# Mutating a minibinder against a stage 0 sporulation protein A homolog

The target is a stage 0 sporulation protein A homolog from Lachnospiraceae.

Target sequence: MEQYRILIVDDHPIVREGLKLIFETEKSIIIEDEASNGAEALALVLAETNKFDLILLDISMPVMDGITFLEQLKDRGISINTMVLTTSDDADDIQAALQAGAKSVLLKDAARKEMIQTVLRTAKGESVLQPELQHILQAKRKLQQDSLLTPKELSVLGRIVKGSASKEIALDMGISERTVKAHLSSIYQKLDVGSRAEAVACAIVRKLVTY

Starting binder sequence: DDRREIRSQFFMAFFIFYIFLDILRERIEENPDDPEFIEELKKAKESLQKLFRNLKKAYKKIKENDDPESAEEFTKAAKEFVEELKKVRKILKR

All structures and outcomes here are computed predictions, not experimental measurements.

## Mutant 1: Glu26Gln and Arg89Tyr

If Glu26Gln and Arg89Tyr are introduced into the starting binder, our baseline, predicted binding weakens sharply. In the baseline, Glu26 on helix 1 forms a salt bridge with target Arg112, while Arg89 on helix 3 pairs with target Glu17 and Glu24. The mutant lacks these charges and finds no reliable pose.

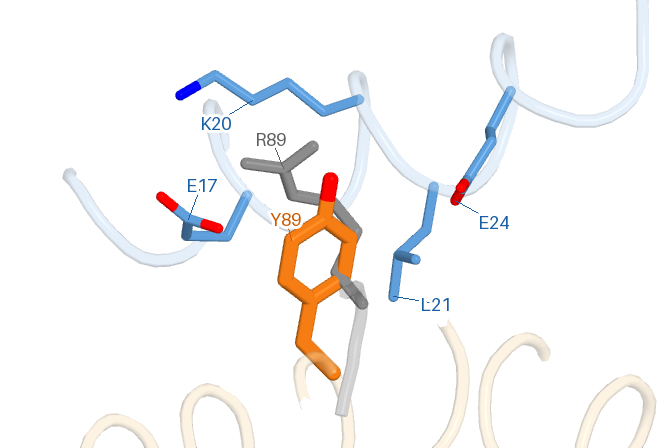
Arg89Tyr, with the old side chain gray, the new one orange, and target Glu17, Lys20, Leu21 and Glu24 blue. Throughout, dashed lines are the polar contacts of just the one model drawn; only those that persist from model to model count as bonds in the text.

## Mutant 2: Gln9Leu and Arg89Gln

With Gln9Leu and Arg89Gln, predicted affinity falls steeply. Gln9 on helix 1 normally rests against target His12. Glutamine at 89 is polar but cannot form arginine's salt bridges, a plausible cost, although the pose is too uncertain to show new contacts.

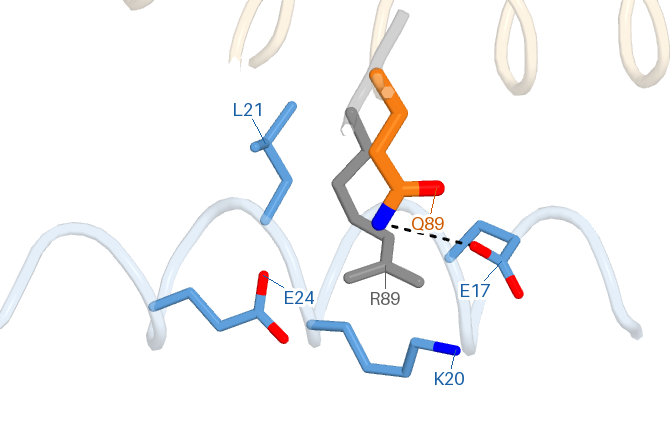
Arg89Gln beside target Glu17, Lys20, Leu21 and Glu24.

## Mutant 3: Ile23Ala and Lys93Glu

The way I see it, Ile23Ala with Lys93Glu is a large predicted loss for binding. No dependable pose emerges. Alanine removes helix 1 bulk that lay against target Leu21 and Arg112, and glutamate puts a negative charge where Lys93, on helix 3, paired with target Glu24. Either could hurt.

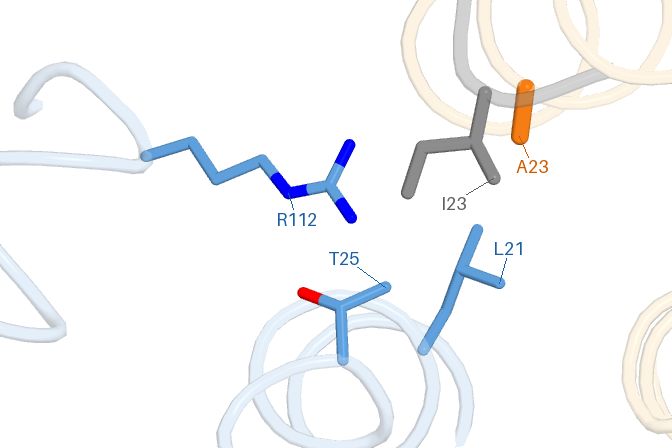
Ile23Ala beside target Leu21, Thr25 and Arg112.

## Mutant 4: Val82Gly and Leu85Lys

The Val82Gly and Leu85Lys mutant, modelled with the target, is seemingly a far weaker binder. Both original helix 3 side chains cover target Ile14. Removing one and charging the other probably spoils this hydrophobic patch, though the model cannot place the binder with confidence.

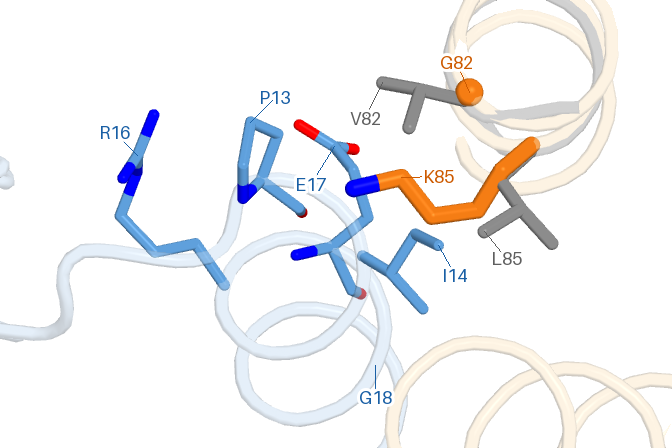
Val82Gly and Leu85Lys, laid onto the baseline pose, near target Pro13, Ile14, Glu17 and Gly18.

## Mutant 5: Met12Glu and Ile16Val

If Met12Glu and Ile16Val are introduced on helix 1, predicted binding stays about the same. Met12 lay against target Val15 and Lys108. Glutamate forms a salt bridge with that lysine and a hydrogen bond with target His12, but nearby target Asp10 may offset these gains. Val16 preserves isoleucine's contacts with target Ile14 and Gly18. The baseline stands.

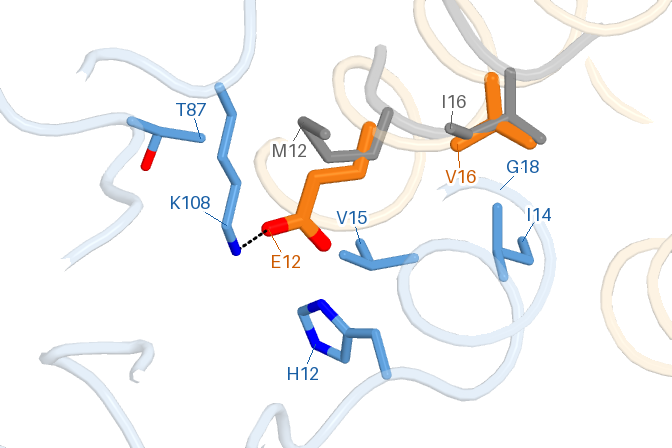
Met12Glu and Ile16Val among target His12, Ile14, Val15, Gly18, Thr87 and Lys108.

## Mutant 6: Phe20Tyr and Arg89Ile

With Phe20Tyr and Arg89Ile, predicted affinity drops a long way. The binder shifts: position 20 on helix 1 leaves target Glu17 and Leu21 to hydrogen-bond with the backbone of Ile14 and Gly18. Ile89 touches target Ile14, with no salt bridges. The new contacts apparently cannot replace the old arrangement.

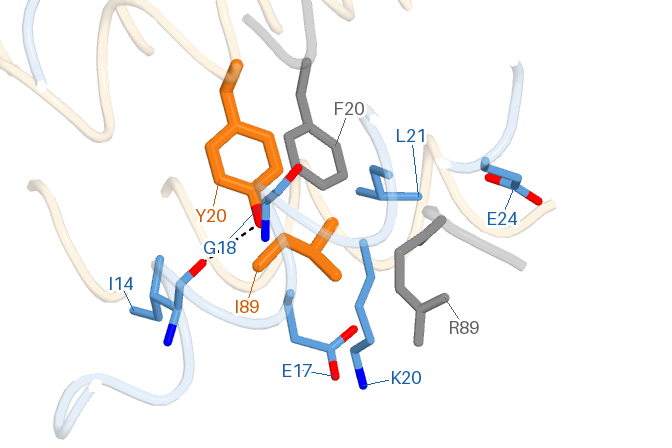
Phe20Tyr and Arg89Ile among target Ile14, Glu17, Gly18, Lys20, Leu21 and Glu24.

## Mutant 7: Gln9Ile and Leu85Asn

I read Gln9Ile with Leu85Asn as a heavy predicted loss. Ile9 keeps the contact with target His12, but the polar Asn85 only grazes target Ile14 and Glu17, where leucine sat snugly. Binder Ile16 and Leu92 also lose hydrophobic contacts, so suspicion falls mainly on position 85.

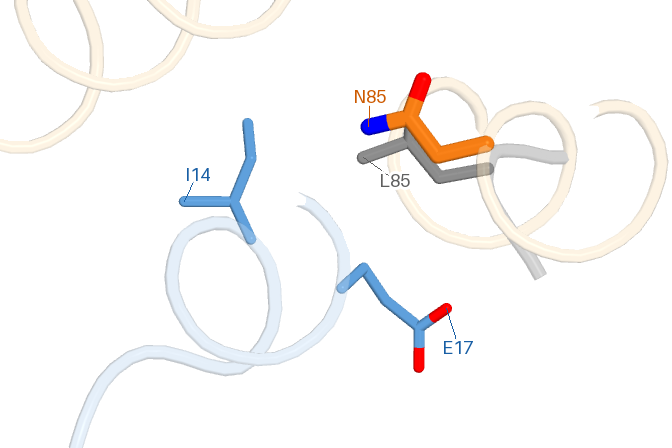
Leu85Asn beside target Ile14 and Glu17.

## Mutant 8: Glu26Pro and Arg89Lys

Modelled in complex, the Glu26Pro and Arg89Lys mutant appears to bind much more weakly. The pose shifts, and target Arg112 loses its salt bridges to binder positions 22 and 26. Lys89 pairs with target Glu17 but no longer Glu24. Proline also tends to disrupt helices, so lysine alone cannot be blamed.

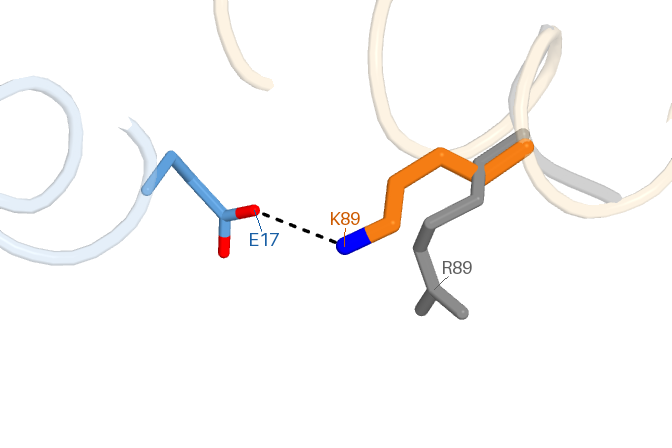
Arg89Lys beside target Glu17, with the old binder laid onto the new pose.

## Mutant 9: Met12Glu and Phe15Trp

If Met12Glu and Phe15Trp are introduced, binding is predicted to improve. Phe15 on helix 1 touched only target Asp109. The larger tryptophan also reaches target Leu85, Lys108 and Met115, and hydrogen-bonds to the Ala110 backbone. Glu12 again engages target Lys108 and His12, despite nearby Asp10 and Asp58.

Met12Glu made little difference alongside Ile16Val, which suggests that tryptophan matters, but neither mutation is tested alone. Both enter the new baseline.

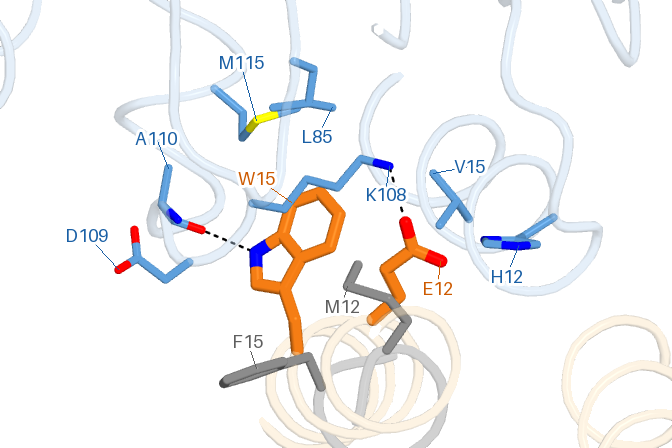
Met12Glu and Phe15Trp among target His12, Val15, Leu85, Lys108, Asp109, Ala110 and Met115.

## Mutant 10: Trp15Val and Leu85Gln

With Trp15Val and Leu85Gln, predicted affinity falls well below the new baseline. Of tryptophan's target contacts, valine retains only Asp109. Binder Gln85 still meets target Ile14 and Glu17 and adds a hydrogen bond to the Ile14 backbone, which seems poor compensation for the hydrophobic surface lost.

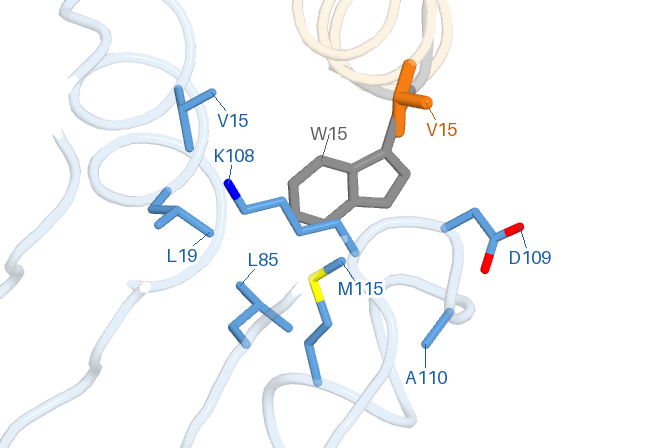
Trp15Val among target Val15, Leu19, Leu85, Lys108, Asp109, Ala110 and Met115.

## Mutant 11: Trp15Gln and Arg89His

To my eye, Trp15Gln with Arg89His is a major predicted setback. Gln15, like valine, touches only target Asp109. His89 contacts target Leu21 and hydrogen-bonds to Glu24, but forms no salt bridges, as expected of a shorter, mostly neutral side chain. Both mutations probably contribute.

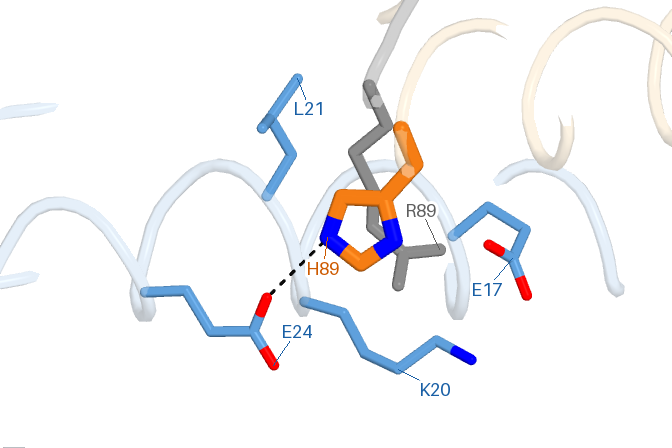
Arg89His beside target Glu17, Lys20, Leu21 and Glu24.

## Mutant 12: Ala78Asp and Val82Tyr

The Ala78Asp and Val82Tyr mutant, modelled with the target, is seemingly a stronger binder. Ala78 on helix 3 merely brushed target Ile14, whereas aspartate hydrogen-bonds to target His12, as binder Glu5 stops doing so. Tyr82 keeps valine's contacts with target Pro13 and Ile14 and extends to Glu17. Either may supply the gain, and both join the baseline.

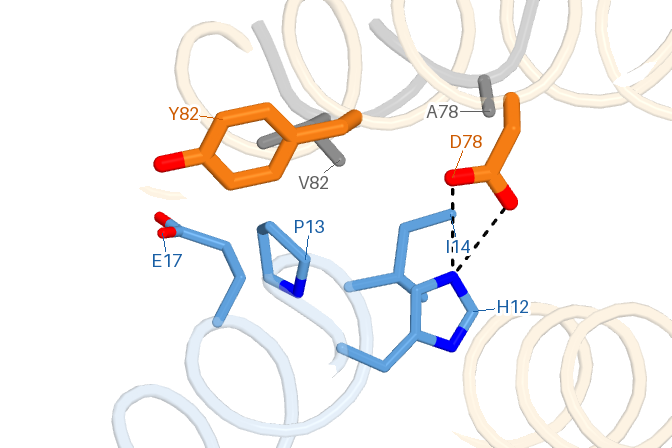
Ala78Asp and Val82Tyr beside target His12, Pro13, Ile14 and Glu17.

## Mutant 13: Asp22Glu and Arg89Glu

If Asp22Glu and Arg89Glu are introduced, predicted binding weakens greatly. Glu22 on helix 1 hardly reaches target Arg112, aspartate's former salt-bridge partner. Glu89 brings a negative charge up against target Glu17, and the resulting repulsion may explain why the whole binder shifts.

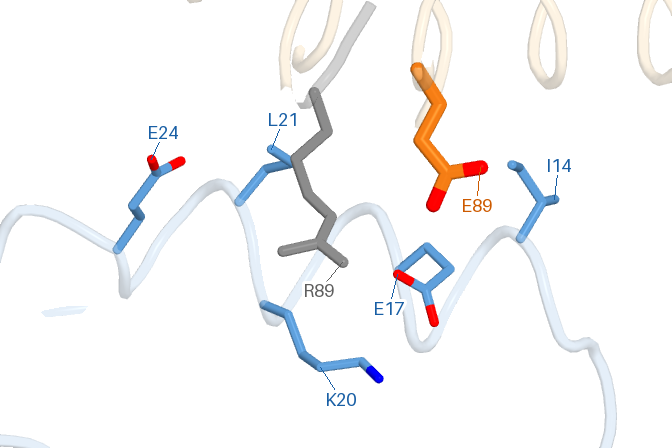
Arg89Glu beside target Ile14, Glu17, Lys20, Leu21 and Glu24.

## Mutant 14: Ile23Val and Lys93Gly

With Ile23Val and Lys93Gly, predicted affinity stays roughly where it was, and the baseline stands. Valine still lies against target Leu21 and Arg112. Glycine gives up the salt bridge to target Glu24, which thus looks dispensable. Mutant 3 may instead have suffered from reversing that charge, or from trimming position 23 too far.

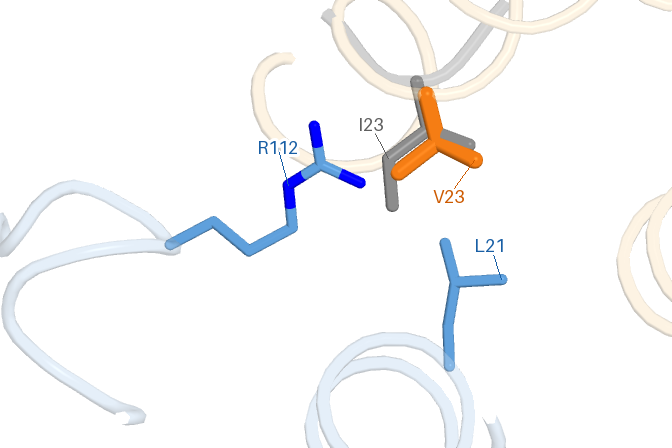
Ile23Val beside target Leu21 and Arg112.

## Mutant 15: Ser8Thr and Lys86Val

As I see it, Ser8Thr with Lys86Val is a non-event for predicted binding. On helix 1, Ser8's hydrogen bond to target Thr87 gives way to simple packing. On helix 3, Val86 rests against target Glu17 as lysine did. Both positions seem tolerant, and neither mutation is kept.

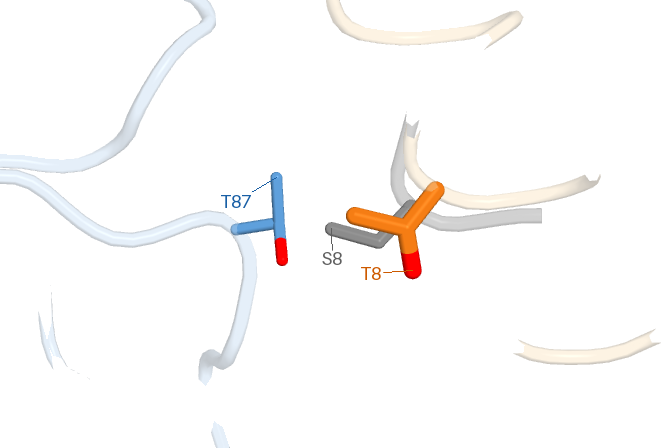
Ser8Thr beside target Thr87.

## Mutant 16: Ile16Ala and Asp78Lys

The modelled Ile16Ala and Asp78Lys mutant is seemingly a much weaker binder. Isoleucine covered target Ile14, Val15 and Gly18, while alanine scarcely touches Ile14. Lys78 lies against target Ile14 and abandons the hydrogen bond to His12. Binder Trp15 picks up contacts, apparently too little to make up for these losses.

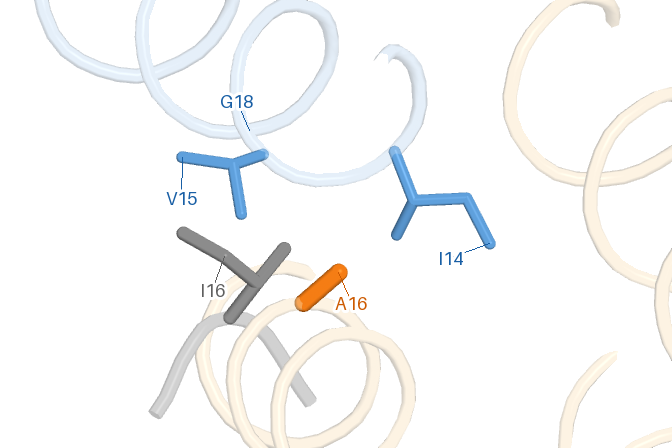
Ile16Ala beside target Ile14, Val15 and Gly18.

## What this target wants from a binder

The best design is mutant 12, carrying Met12Glu, Phe15Trp, Ala78Asp and Val82Tyr. It has a confidently modelled interface and is predicted to bind far better than the start.

Final sequence: DDRREIRSQFFEAFWIFYIFLDILRERIEENPDDPEFIEELKKAKESLQKLFRNLKKAYKKIKENDDPESAEEFTKADKEFYEELKKVRKILKR

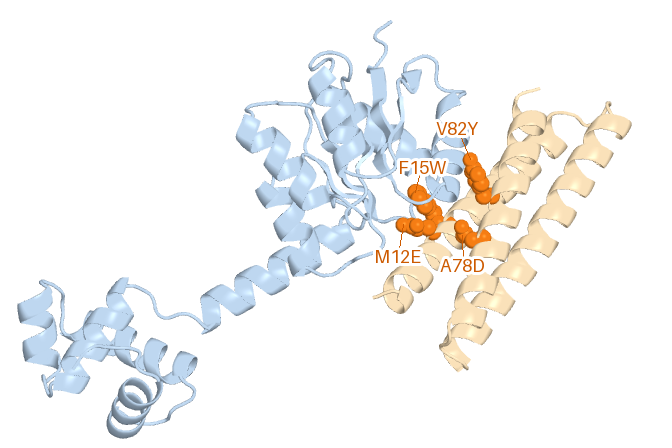
The final complex, with the target pale blue, the binder pale orange and the mutated side chains as orange spheres.

Because the mutations come in pairs, preferences at single positions are inferences. On binder helix 1, the predictions favor tryptophan at 15, reaching toward target Lys108, Ala110 and Met115. They favor branched hydrophobic residues at 16 and 23, where valine seems sufficient but both alanine mutants fare badly. Glu12 suits target Lys108 and His12, while Asp22 and Glu26 complement target Arg112.

On helix 3, they favor Asp78 beside target His12, with Tyr82 and Leu85 covering target Ile14. Arg89 has the charge and reach to span target Glu17 and Glu24, and every mutant replacing it is predicted to bind far worse. Binder positions 8, 86 and 93 look more forgiving.

The predictions argue against shrinking binder Trp15, making position 85 polar or charged, placing proline in helix 1, and setting acidic side chains opposite target Glu17 and Glu24.